Target, competence/damage-inducible CinA C-terminal domain protein from Pseudomonadota: MTPDTSDTALRGLAERLGEAARINHHMLVTAESCTGGWIAKTLTDIAGSSAWFGCGIVAYSYEAKQSLLSVRPQTLEQYGAVSRETVIEMVSGALANTGATIAVAVTGIAGPGGGTDDKPVGTVWIAWKRRGGYPMAEVFHFDGDREAVRRKTVAAALHAMQSLTG

Starting minibinder: KKKKKKKKKKRERKLEELWDEVLGYMGIYQYLKENKDKDEEQFKSVIKRFEDAMKELEELYKEHGDKESERLYKKALKLYKKMR

Here is the predicted structure of the unmutated complex.
């Protein structure tokens, strides 16, 4: 049985997204924290992806989120890295700092540690945005171990970008 | 003249925002539908966000009656029927 987040399933999502981006003339950017570059890796597994994927930013530290994605220090101080406010600034910064037309950003707690009562392990904020458009964000509470949380994040991020290729 | 142009531009921006919202939550809905360990309350929440955006589109269409808001509302309704 092939799970929805298997390597085969993720490749299929990336293939469909890449084809849609190519046809509709989109250039994608990713801003990743908890997934460590896995969204970008999944996209770049597709031969010819340079035609529709230009940049992946892995911003694991507070300083990297600020310097690479223009996340404000006040946002990180007030809401933390795993928050609607931070992930919206991550996705907006990814578009502002690159020439891309569609962005996705993810930040979360993949575990096994790092959770709190308010933000348990598996909490992941995902934001997606079209250049010049409205940023959207959603919180997920993914089950499973660190790998499962990260895989589910990759799958959700690919789906979110697919919807914006329109 | 300037007031009328500003009001039209604000409405066009609102339509664009609502349409982006409809598209965005369709993608997340598809993810949740395909995954067996989905949170039932999150599933309901995503559907509600989509329904709220559709209602705002319908209100804009009824208030102003223009072809663009009607076209977008009909598209959103078609997508909603796919979601069920």
């Amino acid at each position: 049985m092939t799970p929805d987040t298997s390597d085969t399933a993720l490749r299929g999502l990336a293939e469909r997204l890449g084809e849609a981006a190519r046809i509709n003339h989109h250039m994608l950017v990713t801003a990743e924290s908890c997934t460590g570059g896995w969204i970008a890796k999944t996209l770049t597994d597709i031969a010819g992806s340079s035609a529709w994927f230009g940049c992946g930013i892995v911003a694991y530290s507070y300083e990297a989120k600020q310097s690479l994605l223009s996340v404000r220090p006040q946002t990180l101080e007030q809401y933390g890295a795993v928050s609607r406010e931070t992930v919206i600034e991550m996705v907006s910064g990814a578009l502002a700092n690159t020439g891309a037309t569609i962005a996705v950003a993810v930040t979360g707690i993949a575990g096994p540690g790092g959770g709190t009562d308010d933000k348990p392990v598996g909490t992941v904020w995902i934001a997606w945005k079209r250049r010049g458009g409205y940023p959207m964000a959603e919180v997920f509470h993914f089950d499973g171990d660190r790998e499962a949380v990260r895989r589910k994040t990759v799958a959700a991020a690919l789906h979110a970008m697919q919807s914006l290729t329109g | 003249k300037k007031k009328k142009k500003k009001k039209k531009k604000k409405r066009e921006r609102k339509l664009e925002e609502l349409w982006d919202e409809v598209l965005g939550y369709m993608g997340i809905y598809q993810y949740l539908k395909e995954n067996k360990d989905k949170d039932e309350e999150q599933f309901k929440s995503v559907i509600k966000r989509f329904e709220d955006a559709m209602k705002e589109l319908e209100e804009l269409y009824k208030e102003h009656g223009d072809k663009e808001s009607e076209r977008l509302y009909k598209k959103a309704l078609k997508l909603y029927k796919k979601m069920r």

All structures and outcomes here are computed by a structural model, so they are plausible predictions that no experiment has checked.

## Mutant 1

Q: What happens with E to L at position 17, in the binder's first helix?

A: Predicted affinity decreases, and the starting design remains the parent. E17 rests against Y134, in a target loop. Leucine might seem a natural partner for an aromatic ring, but the mutant cannot be placed reliably on the target, so its contacts offer no explanation.

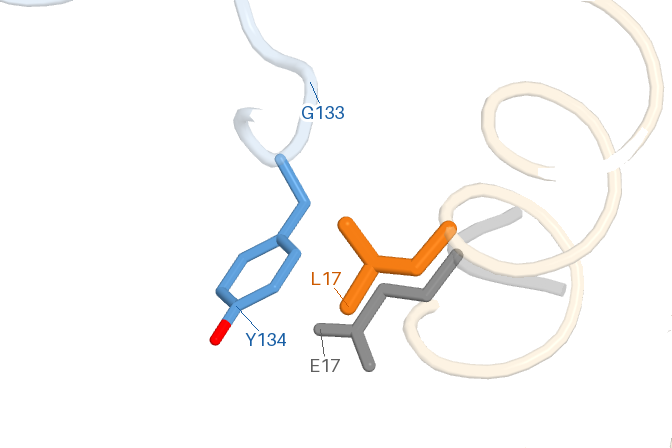
E to L at position 17 beside target G133 and Y134, with the old side chain gray, the new one orange and target residues blue. Throughout, dashed lines are the polar contacts of just the one model drawn; the discussion ignores those that don't recur across predictions.

## Mutant 2

Q: How does E to M at position 21, one turn along the helix, fare?

A: It is predicted to stabilize the complex and becomes the parent. Both side chains only graze target M136, and the backbone hydrogen bond from binder L23 to target S163 disappears, so the contacts do not account for the gain. Possibly an uncharged side chain sits more comfortably than a carboxylate beside the nonpolar M136.

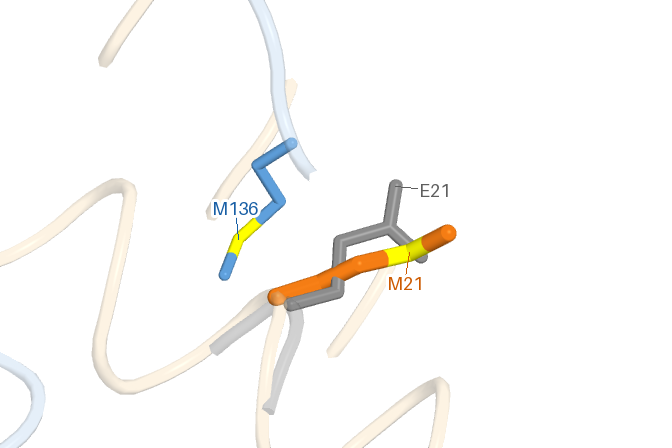
E to M at position 21, with target M136.

## Mutant 3

Q: What is the effect of Y to F at position 31 in the first helix?

A: Predicted affinity increases greatly, and this mutant is the new parent. Either ring nestles among target F140, F142, A155, A156 and H159. The replacement removes only a hydroxyl, which is probably costly to bury in such a largely nonpolar pocket. Elsewhere, binder L23 regains its bond to target S163, binder D20 settles against target Y134, and binder Q42 forms a hydrogen bond with target E138.

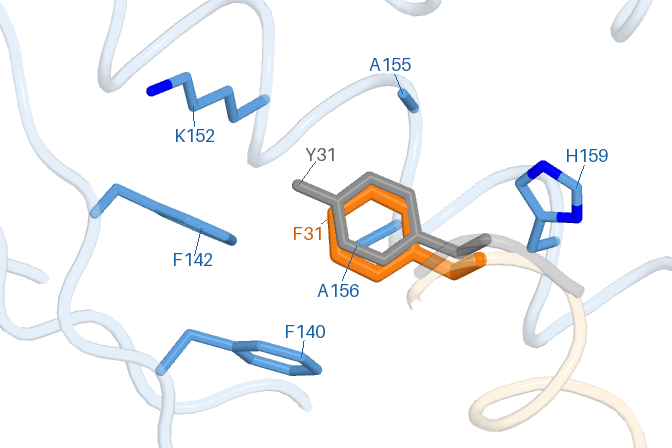
Y to F at position 31, among target F140, F142, K152, A155, A156 and H159.

## Mutant 4

Q: What does E to K at position 17 do?

A: The mutant is inferior by the score and is set aside. Lysine lies against target Y134 just as glutamate does, so lost packing is not the cause. Since leucine also falls short, the negative charge may matter, perhaps because target R130 is in the same region.

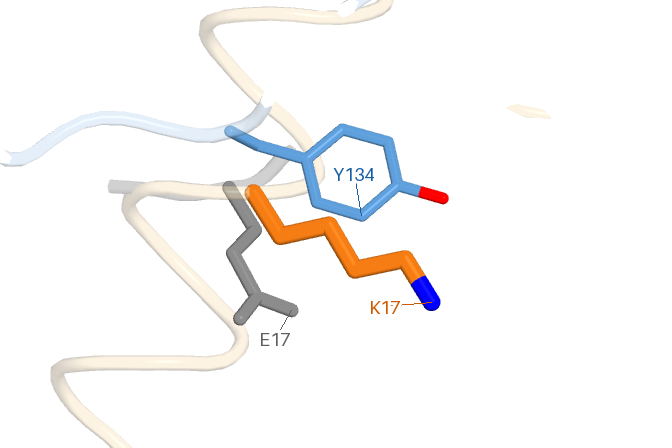
E to K at position 17, with target Y134.

## Mutant 5

Q: What follows from R to K at position 49, in the binder's second helix?

A: The replacement is predicted to be tolerated, with no real gain, so the parent keeps R49. Both residues form a salt bridge with E138 on a target strand, suggesting that either positive group serves. Binder D20 loses its packing on target Y134, and binder Q42 its bond to E138, at little apparent cost.

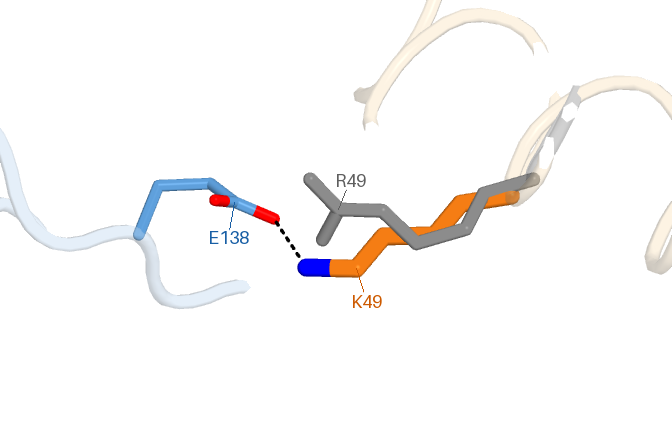
R to K at position 49, with target E138.

## Mutant 6

Q: How does D to E at position 37, in the loop after the first helix, compare?

A: Predicted affinity is lower, and D37 stays. Aspartate forms a salt bridge with target K152, whereas glutamate loses it and only brushes target F142. The charge is the same, so the extra methylene probably puts the carboxylate out of position. Farther away, binder D20 loses its packing and hydrogen bond with target Y134, and binder L23 its bond to target S163.

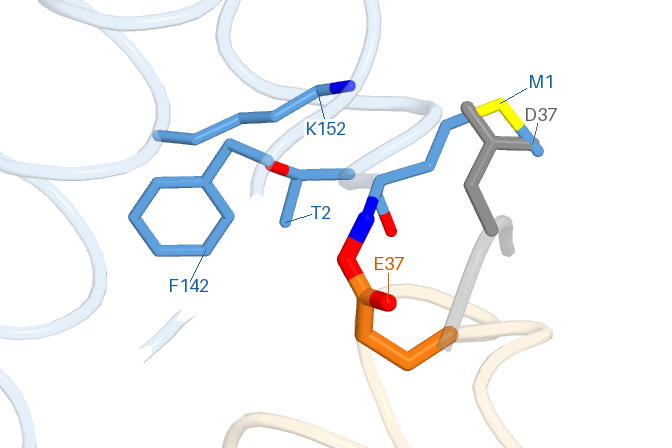
D to E at position 37, with target M1, T2, F142 and K152.

## Mutant 7

Q: What comes of E to Q at position 34, at the end of the first helix?

A: It is predicted to destabilize the complex severely and is not kept. Both residues hydrogen bond to target H159, so that bond does not explain the difference, though the missing negative charge might. Binder I28 gains contact with target A160, but binder D20 stops packing on target Y134, and the binder's own R49 and R84 come close, like charge to like.

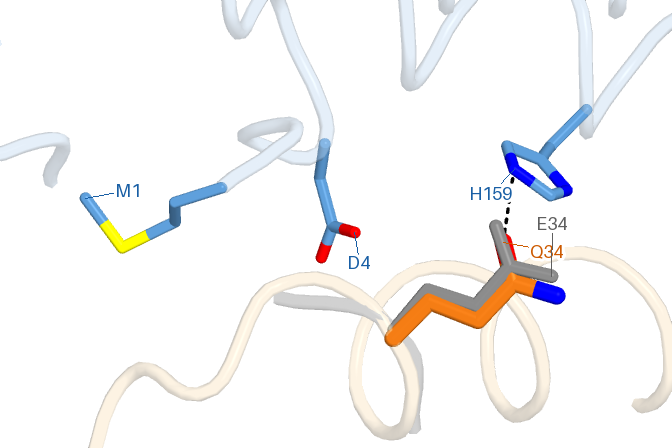
E to Q at position 34, with target M1, D4 and H159.

## Mutant 8

Q: What happens with I to H at position 28 in the first helix?

A: Predicted affinity decreases sharply, and the parent is unchanged. I28 fits against W128 and F140, aromatic residues on the target's strands. The mutant has no dependable modelled position, so its contacts are unknown. A polar imidazole is probably a poor substitute for a branched hydrocarbon on this greasy surface.

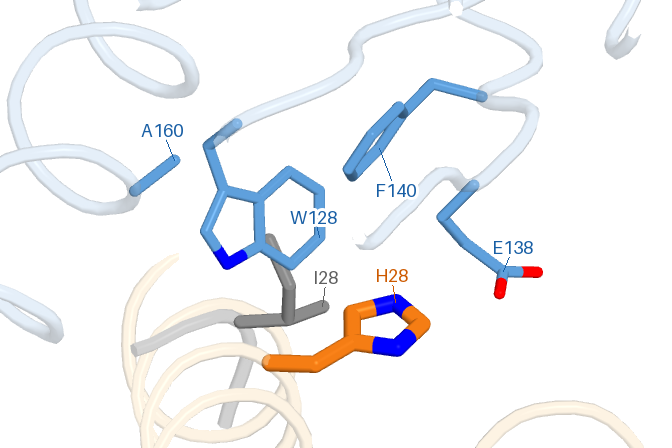
I to H at position 28, with target W128, E138, F140 and A160.

## Mutant 9

Q: How does E to L at position 17 behave now that the parent carries M21 and F31?

A: It is far inferior by the score, so E17 remains. This time the mutant can be placed, and leucine does lie against target Y134. However, the binder loses the packing of D20 on Y134 and the hydrogen bonds from L23 to target S163 and from Q42 to target E138. Nonpolar contact with the ring appears not to replace what glutamate supplies.

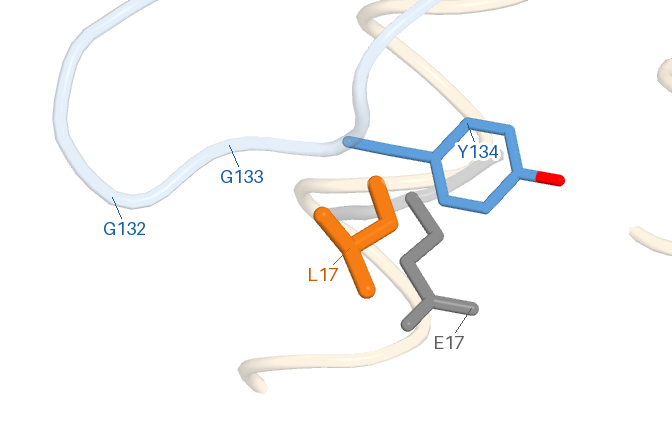
E to L at position 17, with target G132, G133 and Y134.

## Mutant 10

Q: What does D to Y at position 37 in the binder's loop do?

A: The replacement is predicted to be highly damaging and is dropped. Tyrosine leans on target F142 and hydrogen bonds to the backbone of target H141, but gives up the salt bridge with target K152. Binder D20 and Q42 also lose their packing on target Y134 and F140, the bond from binder L23 to target S163 breaks, and binder R49 nears R84. Both replacements at 37 forfeit the bridge, suggesting that it is worth more than these new contacts.

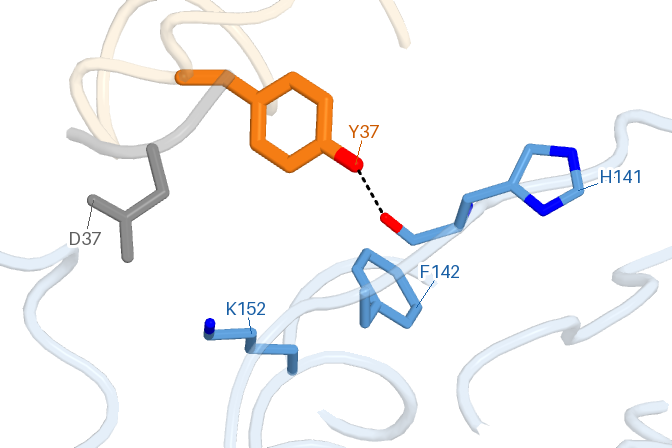
D to Y at position 37, with target H141, F142 and K152.

## Mutant 11

Q: What is the result of M to F at position 26 together with N to L at position 35?

A: The pair is predicted to be advantageous, and both replacements pass into the parent. Position 26, in the first helix, has no lasting contact with the target before or after. In the loop, N35 only skims target F142, while L35 packs against target K152, presumably along its hydrocarbon stem. The hydrogen bond from binder E34 to target H159 is lost. The new packing may help, but neither replacement is tested alone, so neither can take the credit.

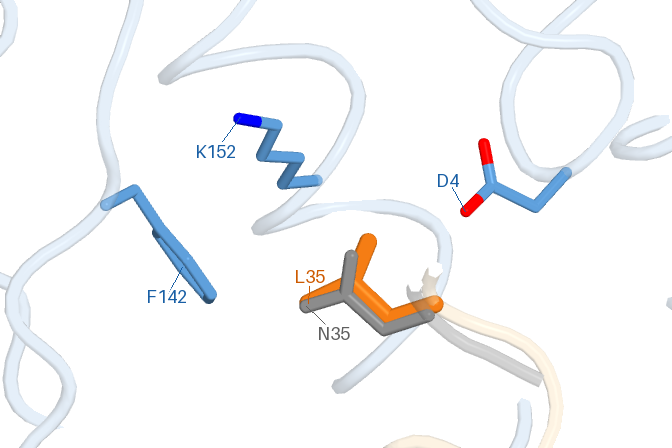
N to L at position 35, with target D4, F142 and K152.

## Mutant 12

Q: How does E to R at position 17, combined with R to F at position 49, fare?

A: Predicted affinity is much lower, and neither replacement is kept. In the parent, E17 lies on target Y134 and R49 pairs with target E138. The mutant yields no trustworthy placement. Arginine reverses the charge at 17 and phenylalanine cannot form a salt bridge, so either or both could be responsible.

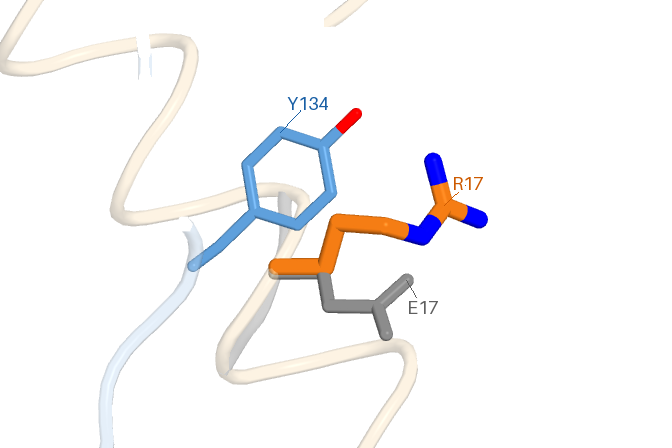
E to R at position 17, with the mutant laid onto the parent's pose and target Y134 drawn.

## Mutant 13

Q: What is the effect of M to R at position 21?

A: Predicted affinity is essentially unchanged, and M21 stays. In this parent, methionine packs against target Y134 and M136, while arginine retains only M136. Its long stem may stand in for methionine while its charged tip reaches water. That would fit a position that prefers some nonpolar length without glutamate's negative charge.

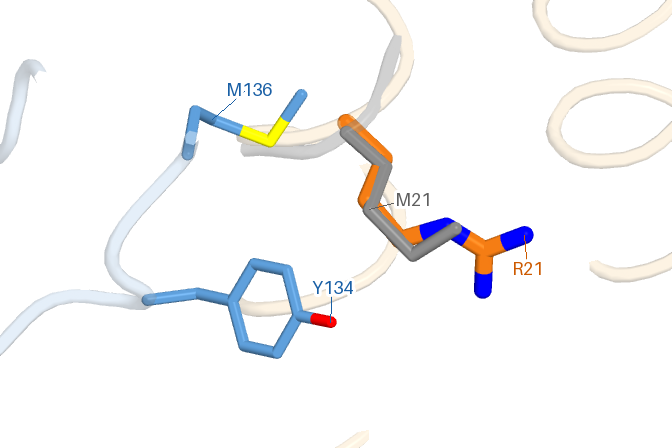
M to R at position 21, with target Y134 and M136.

## Mutant 14

Q: What follows from E to L at position 12 along with E to K at position 63?

A: The mutant is level with the parent by the score and is not carried forward. These positions, in the first and second helices respectively, make no persistent contact with the target in either design, which probably explains the indifference. Binder L32 loses its packing on target F140 with no evident penalty.

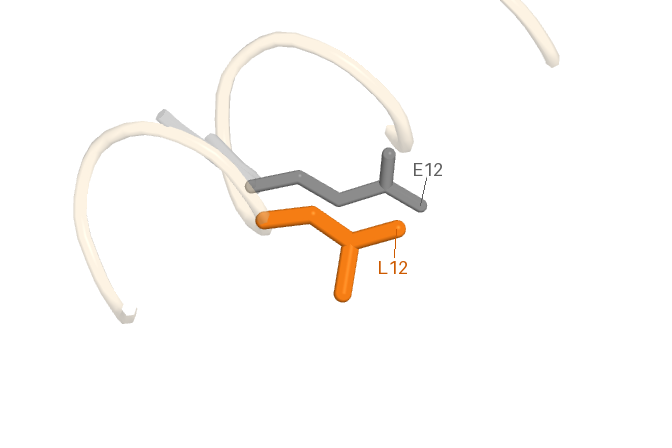
E to L at position 12, with no target residue close enough to be drawn.

## Mutant 15

Q: What happens with Y to I at position 25 in the first helix?

A: The replacement is predicted to destabilize the complex strongly, and Y25 is retained. Tyrosine packs against target M136, which the shorter isoleucine scarcely reaches, and binder L23 loses its packing on target L164. Being nonpolar seems insufficient here, and the reach and flat face of the ring probably matter.

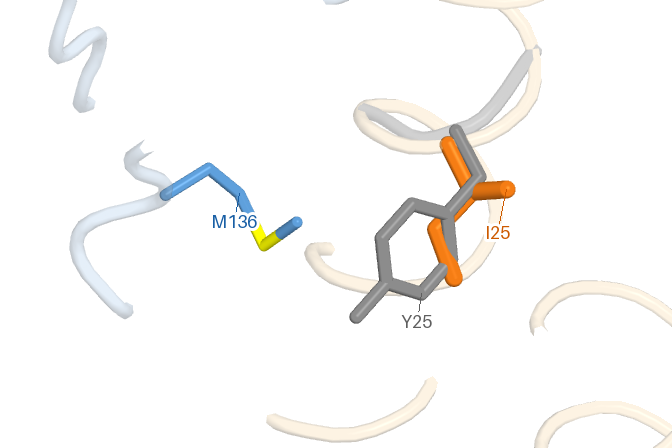
Y to I at position 25, with target M136.

## What this target wants

The best design is mutant 11, whose predicted affinity is far higher than the starting design's and whose interface is modelled with confidence. It carries E to M at position 21, M to F at 26, Y to F at 31 and N to L at 35.

Final sequence: KKKKKKKKKKRERKLEELWDMVLGYFGIYQFLKELKDKDEEQFKSVIKRFEDAMKELEELYKEHGDKESERLYKKALKLYKKMR

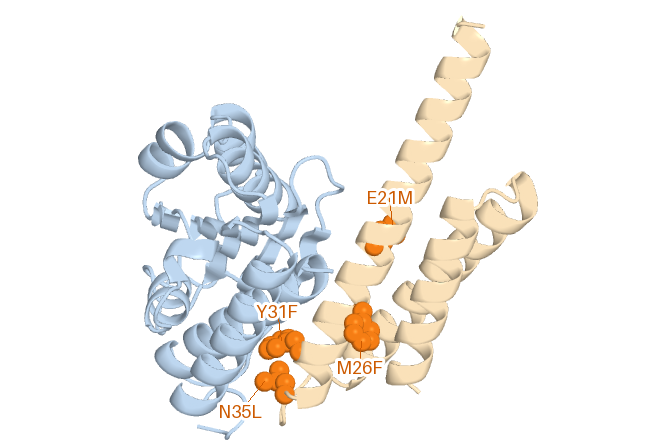
The whole final complex, with the target pale blue, the binder pale orange and side chains that differ from the start as orange spheres.

The predictions favor a nonpolar face on the binder's first helix. Position 31 prefers phenylalanine to tyrosine in the pocket of target F140, F142, A155, A156 and H159. Position 28 suits isoleucine against target W128 and F140, and position 25 a large ring against target M136. Methionine or arginine serves at 21. L35 against target K152 is favored only as tested, together with F26.

Around this face, the predictions favor aspartate at 37 for target K152, arginine or lysine at 49 for target E138, and glutamate at 17 and 34, although contacts do not explain those last preferences. Binder D20 pairs with target R130, and binder Q42 bonds to target E138 and V139, but neither is tested by replacement.

The changes predicted to be worth avoiding are polar groups at 28 or 31, a smaller side chain at 25, a longer one at 37, and loss of the negative charge at 17, 34 or 37.